Student: A tyrosine stands out on one of the target's loops, at the head of a run of serine, threonine and valine. What protein is this?

Tutor: It is a protease complex subunit PrcB family protein from Flavobacteriaceae, possibly just one domain. Every structure and effect we discuss comes from a model that predicts and rates the interface, not from measurement.

Student: The target sequence is: MKNLIYLVLSLFVLTACSNDDNDVIANDVQFTTVGKNTLHGGENIPQSNFVFNNETDWNNFLIQVNAINDVSGTFNETEIDFTAFTVIAVVDEVKTSGSQISIINVMENTNNIQIAKELTIYSTTVISQPFHIIKIPKTNKPIIFN

The starting minibinder, 72 residues long, is: DDDDELYEALSELESIVNATIRILYSAKHSLSRYAKANEGEAVPIARKMRKVIQDMIMQLEDILLEIENAMQ

Structure prediction before any mutation:
């Protein structure tokens, strides 16, 4: 029983590190951070992944994040050229501790774009709802969040 | 006891960094509410301060993990 559990854990670690698209050309996509912070937690935004390809949906999202605090006031930019860029946002659940969520890799495959994200929870006793918002070159490919 | 003194130093640093992060979260939220509720020349200053504070929080959070890992 212990050997099977260790084997399963080892396979999980190997799978997390392996490239599953051996038959597909895979390239790292350069991305720029639009904003990386935490929300108050009362904005009523559930854990969600967002893809924005137009100004209307982006501006509606900005209204949501700004419901309680001036959150977008610290973004690197709020006016996005959606003819040249796609915006990706990852928003995690409200935490009762300090937290960060990071988009750590954007991989373009033949048929999709894959987003790798990493959540870190800290020992501090604070309320935080972490988010990371990036922009990438405009794409019509499906976005897969890992 | 050099190991005991190192552990005590790391534990004290952990407490200081943890408390500092909590204060910075409180300051960040206060400045964000101010910037939401007000207009005028102080709002751009509050936004700059929040940006610096967020940077500090993220760096101190990573340092907190390093301290805690060193104490294991």
């Amino acid at each position: 029983m212990k050997n099977l559990i260790y084997l399963v854990l080892s396979l999980f670690v190997l799978t997390a590190c392996s490239n599953d698209d051996n038959d597909v050309i895979a390239n790292d996509v350069q991305f720029t951070t639009v904003g990386k912070n935490t929300l108050h937690g009362g904005e009523n935004i559930p854990q969600s992944n967002f893809v924005f390809n137009n100004e209307t949906d982006w501006n509606n999202f900005l209204i949501q994040v700004n419901a309680i605090n001036d959150v977008s006031g610290t973004f690197n930019e709020t006016e996005i050229d959606f003819t040249a860029f796609t915006v990706i946002a990852v928003v995690d659940e409200v935490k009762t501790s300090g937290s960060q969520i990071s988009i750590i890799n954007v991989m373009e495959n033949t048929n999709n774009i894959q987003i790798a994200k990493e959540l870190t929870i800290y020992s501090t006793t604070v309320i935080s709802q972490p988010f990371h918002i990036i922009k990438i070159p405009k794409t019509n490919k499906p976005i897969i969040f890992n | 006891d050099d190991d005991d003194e190192l552990y005590e130093a790391l534990s004290e640093l952990e407490s200081i960094v943890n408390a500092t992060i909590r204060i910075l979260y409180s300051a960040k939220h206060s400045l964000s509410r101010y910037a939401k509720a007000n207009e005028g020349e102080a709002v751009p200053i509050a936004r700059k301060m929040r940006k610096v504070i967020q940077d500090m929080i993220m760096q101190l959070e990573d340092i907190l993990l390093e301290i805690e890992n060193a104490m294991q």

How do they meet?

Tutor: The tyrosine is the target's Y122. Binder helix 2 lies against it and runs past the target's Q100, N76, T74 and D70. Binder helix 1 follows the target's loop from S123 to S128, then reaches N37, T38 and the loop around N69.

Student: What does A42D, in helix 2, do?

Tutor: It ranks better than the start and becomes the current lead. Neither alanine nor aspartate holds a steady contact with the target. Elsewhere, the binder's R47 loses its salt bridge to the target's D70, and the binder's R50 stops packing against D70. These changes do not explain the gain.

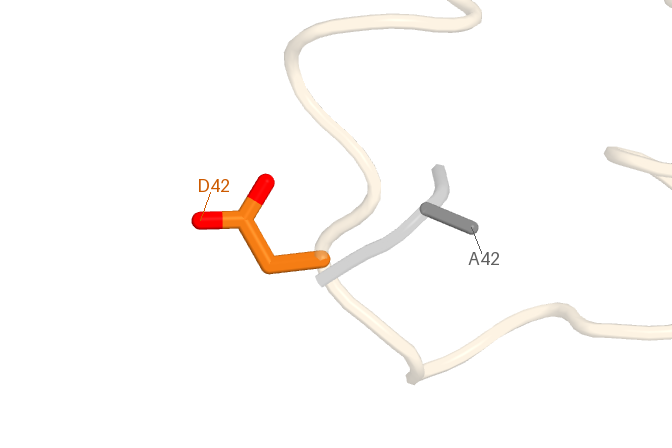
A42D, with the old binder overlaid on the new pose and no target residue near enough to draw; close-ups show old side chains in gray, new ones in orange and target residues in blue. Here and below, any dashes link polar atoms that lie close in one sampled model; the description keeps to bonds found in a majority of the models.

Student: And E68H, near the end of helix 2?

Tutor: That is predicted to be damaging, so the current lead stays. Glutamate hydrogen-bonds to the target's S123, whereas histidine makes no lasting contact. The binder's N18 gains a bond to the S123 backbone and its R22 meets the target's T125, but its K36 leaves D70. A flexible carboxylate may suit this spot better than a ring.

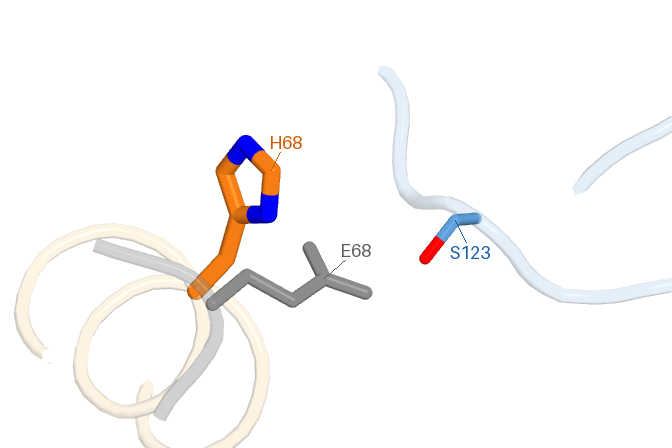
E68H beside the target's S123.

Student: How does Q59K, in the middle of that helix, fare?

Tutor: It is predicted to be tolerated, ranking about level with the current lead, and is not kept. Neither side chain engages the target steadily, which probably leaves the added charge little to influence.

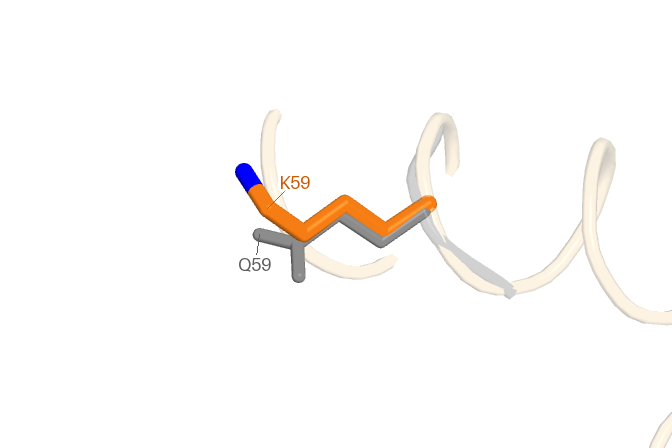
Q59K, with no target residue close enough to draw.

Student: What about R50M, also in helix 2?

Tutor: It outperforms the current lead in silico, so A42D+R50M takes over. Arginine forms a salt bridge with the target's D70, hydrogen-bonds to its backbone and rests against T74. Methionine keeps only the T74 contact. Meanwhile, the binder's R47 recovers its salt bridge to D70, and the binder's S32 gains a hydrogen bond to the target's N69. Perhaps neighboring arginines compete for the aspartate, while methionine covers the threonine's methyl group and leaves D70 to R47.

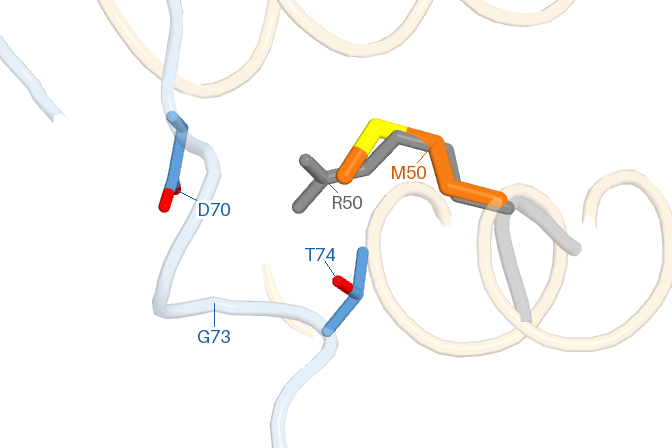
R50M with the target's D70, G73 and T74.

Student: What happens with E68H on this new background?

Tutor: It again scores below the current lead and is dropped. This time histidine does hydrogen-bond to the target's S123, so a missing bond cannot be the whole explanation. As before, the binder's N18 gains a bond to the S123 backbone and its K36 loses touch with D70. Glutamate's charge or shape may matter beyond the bond itself.

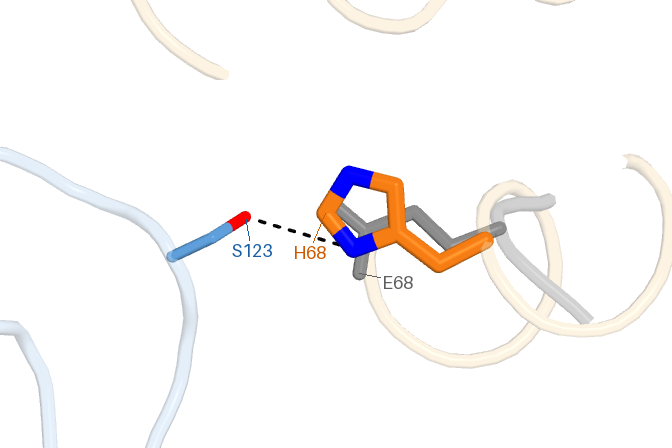
E68H and the target's S123.

Student: And E61D, in helix 2?

Tutor: It is predicted to diminish binding sharply and is set aside. Glutamate hydrogen-bonds to the target's Q100 while lying against Y122. Aspartate, a carbon shorter, keeps the tyrosine contact but misses Q100. The binder's M58 also loses its backbone hydrogen bond to Q100, and its S32 loses the bond to N69. The same charge at a shorter reach seems insufficient.

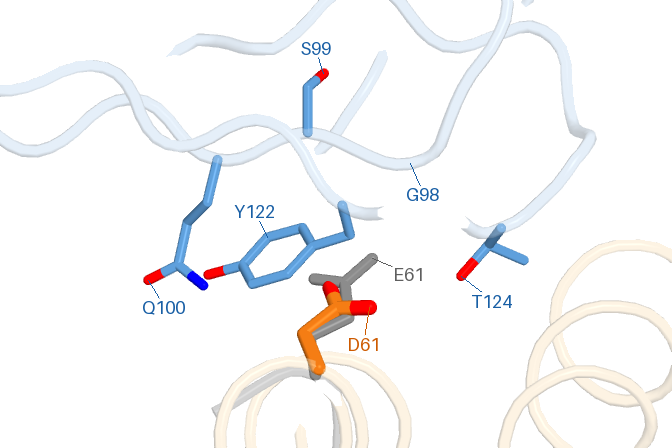
E61D among the target's G98, S99, Q100, Y122 and T124.

Student: What does K51L, on the same helix, do?

Tutor: It ranks far worse, leaving the current lead in place. Lysine lies against the target's T74 and hydrogen-bonds to N76. Leucine keeps the packing but has no donor for the asparagine. The binder's S32 loses its bond to N69 too, although its N18 and R22 gain contacts with the target's S123 backbone and T125, respectively. The position appears to need lysine's polar tip as well as its hydrocarbon stem.

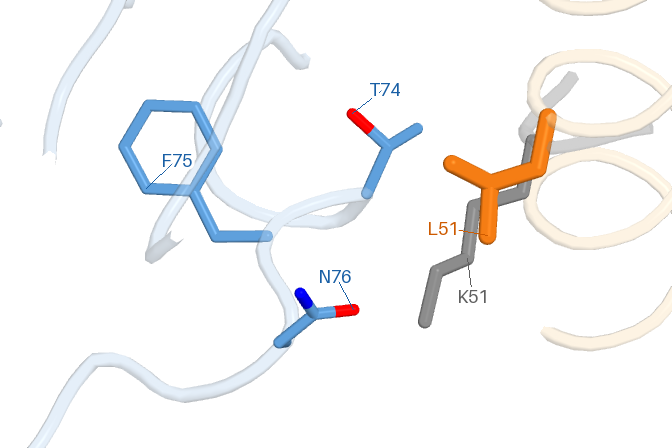
K51L near the target's T74, F75 and N76.

Student: How about E61I?

Tutor: It underperforms badly in silico and is discarded. The model cannot place this binder with confidence, so there are no new contacts to describe. Isoleucine cannot reproduce glutamate's hydrogen bond to the target's Q100, and, like aspartate, it is shorter. Both results suggest a need for a polar group on a long enough arm.

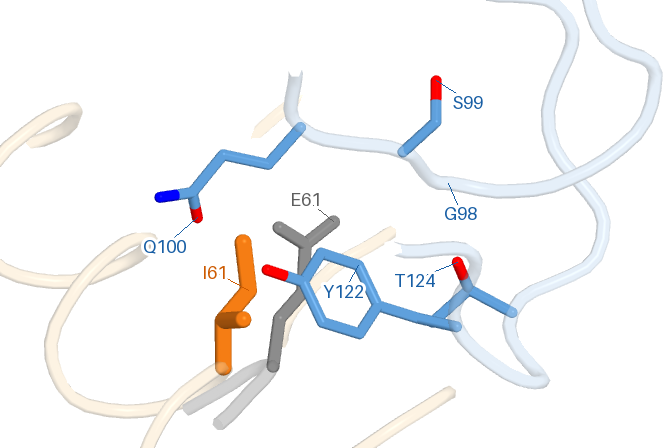
E61I with the target's G98, S99, Q100, Y122 and T124.

Student: Over in helix 1, what about E14Y?

Tutor: It ranks about the same and is not carried forward. Glutamate only grazes the target's S123, while tyrosine hydrogen-bonds to it, and the binder's R22 gains packing against T124. An extra hydrogen bond need not help, perhaps because water serves an exposed serine just as well.

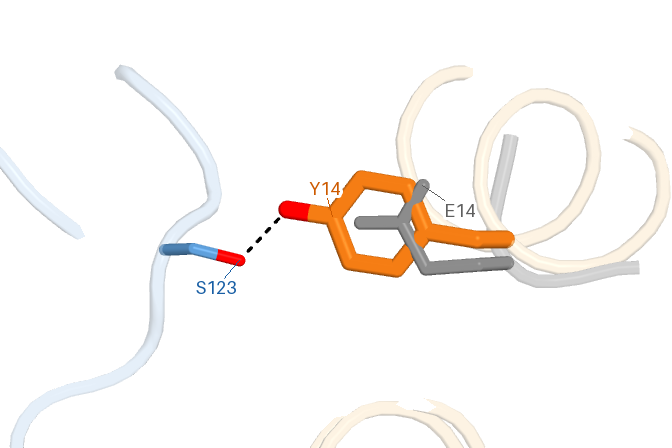
E14Y next to the target's S123.

Student: And A27E, further along that helix?

Tutor: It is predicted to be advantageous, making A27E+A42D+R50M the current lead. Neither alanine nor glutamate has a steady partner on the target, though the binder's R22 now lies against T124. That contact also appears with E14Y without benefit, so the contacts leave this gain unexplained.

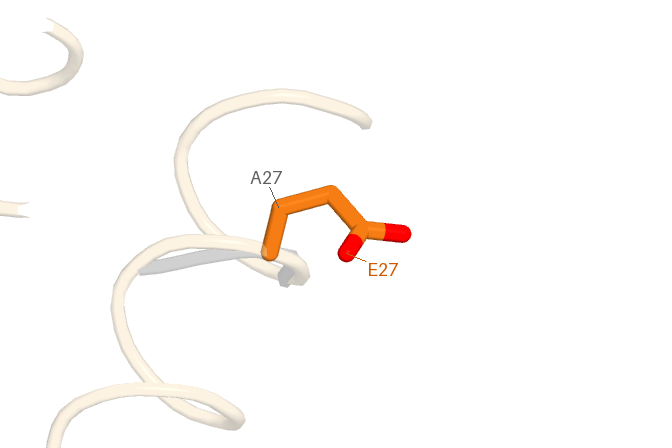
A27E, with the old binder overlaid on the new pose and no target residue near enough to draw.

Student: What comes of R33Y, also in helix 1?

Tutor: It scores below the current lead and is not kept. Arginine brushes the target's N69, and tyrosine only brushes I68 and N69. Next door, the binder's S32 trades its hydrogen bond to N69 for one to the D70 backbone, and its R22 comes off T124. The ring may disturb the fit along this loop without adding substantial packing.

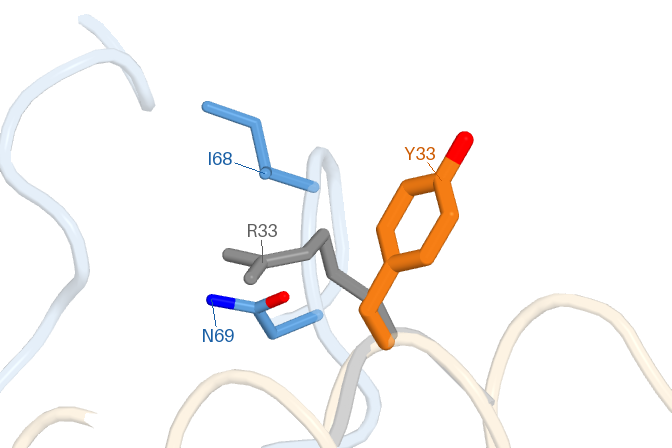
R33Y beside the target's I68 and N69.

Student: And A35Q, just beyond it?

Tutor: That is predicted to be damaging, so alanine stays. Both side chains sit against the target's D70, but with glutamine the binder loses the S32 hydrogen bond to N69 and the R47 salt bridge to D70. The larger side chain plausibly crowds a spot where alanine lets the loop come close.

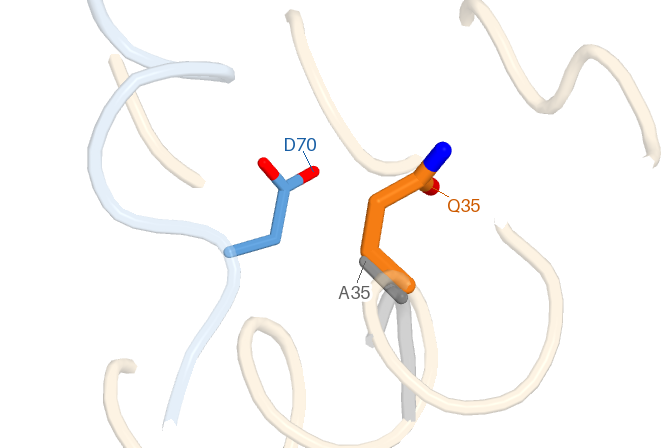
A35Q against the target's D70.

Student: What about A9Y, early in helix 1?

Tutor: It is predicted to be tolerated, with no real change in rank, and the current lead stands. Neither residue contacts the target consistently, so there is presumably room for the ring but nothing useful for it to hold.

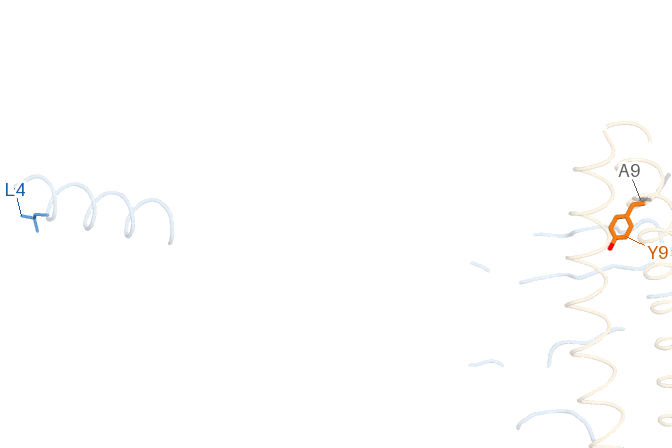
A9Y with the target's L4.

Student: How does E61D fare now that A27E is present?

Tutor: Once more it ranks far worse and is rejected. Here aspartate keeps both the hydrogen bond to the target's Q100 and the packing on Y122, but the binder's pose shifts. Its D62 loses a hydrogen bond to Y122, and its H29 leaves the target's H40. My inference is that glutamate's length lets it reach Q100 while the other contacts stay in register.

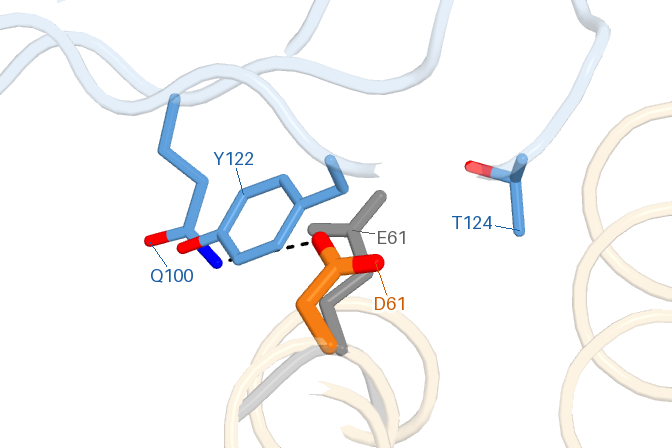
E61D, with the old binder overlaid on the new pose, near the target's Q100, Y122 and T124.

Student: And L65V, a helical turn further on?

Tutor: It underperforms the current lead in silico and is left out. Valine still touches the target's Y122, as leucine does. However, the binder's M58 loses its backbone bond to Q100, its R22 leaves T124, and its N18 bonds to the backbone of S123 instead of the side chain. The shorter residue may meet the ring only by unsettling nearby contacts.

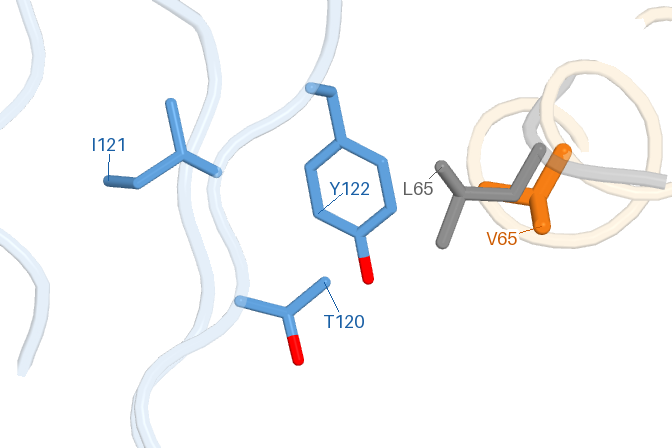
L65V with the target's T120, I121 and Y122.

Student: What about its neighbor, L64V?

Tutor: It ranks worse, so leucine remains. Leucine lightly touches the target's S123 and T124, valine only S123, and the binder's N18 gains a hydrogen bond to T124. Such faint contacts explain little, although valine's lower helix propensity could contribute.

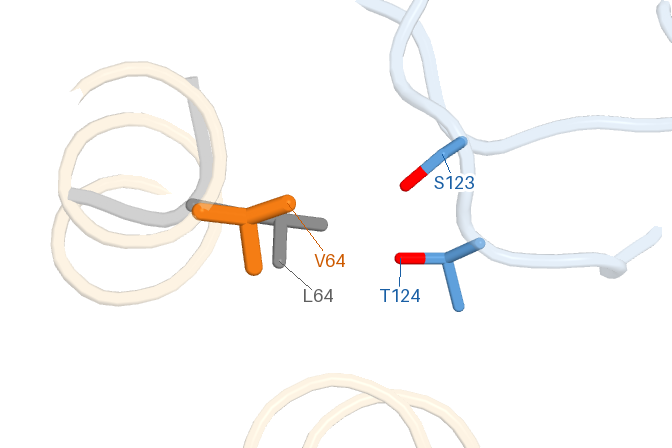
L64V near the target's S123 and T124.

Student: And L13I, in helix 1?

Tutor: It scores about level with the current lead and is not adopted. Leucine just grazes the target's V8, and isoleucine has no steady contact, so that touch seems dispensable.

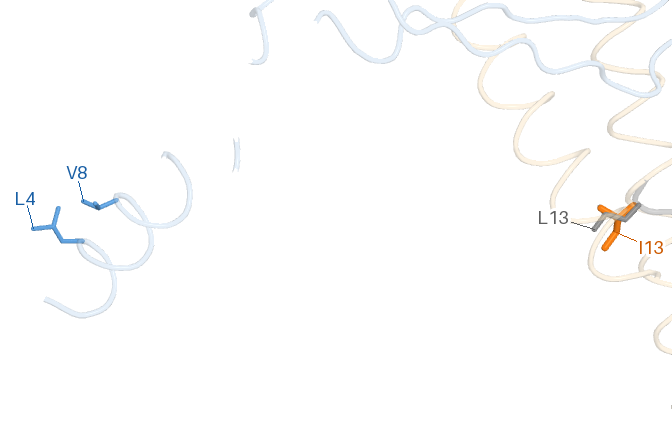
L13I with the target's L4 and V8.

Student: Which design comes out best overall?

Tutor: A27E+A42D+R50M, which ranks far better than the start and has a confidently predicted interface. Its sequence is: DDDDELYEALSELESIVNATIRILYSEKHSLSRYAKANEGEDVPIARKMMKVIQDMIMQLEDILLEIENAMQ

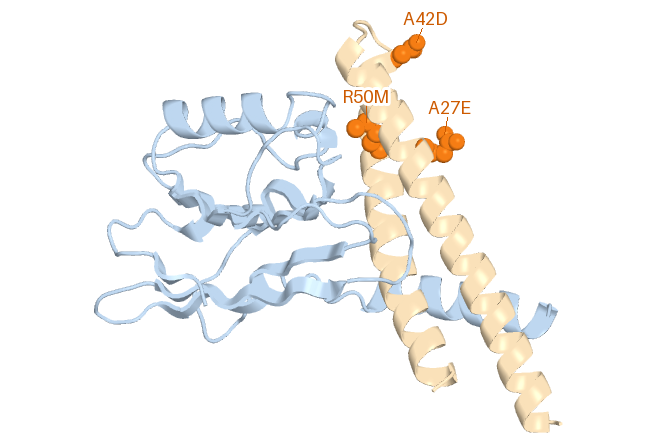
The whole final complex, with the target in pale blue, the binder in pale orange and the side chains that differ from the start as orange spheres.

Student: So what does this target want from a binder?

Tutor: Around the target's Q100, Y122 and S123, the predictions favor side chains with enough reach: glutamate at binder position 61, leucine at 65 and glutamate at 68, supported in the model by M58 and D62. Near the target's T74 and N76, they favor nonpolar methionine at 50 and hydrogen-bonding lysine at 51. At the target's N69 and D70, they favor a small residue at 35, apparently leaving room for the binder's S32 and R47 to make their polar contacts.

The binder's N18, I21, R22 and Y25 line the target's loop from S123 to S128, and its K28 bonds to N37 and T38, though no design mutates them. Acidic residues at binder positions 27 and 42 are favored without steady target contacts, while the changes at 9, 13, 14 and 59 make little difference.

The predictions weigh most heavily against shortening the binder's E61 or stripping the polar tip from its K51. They also disfavor histidine at 68, valine at 64 or 65, tyrosine at 33 and glutamine at 35.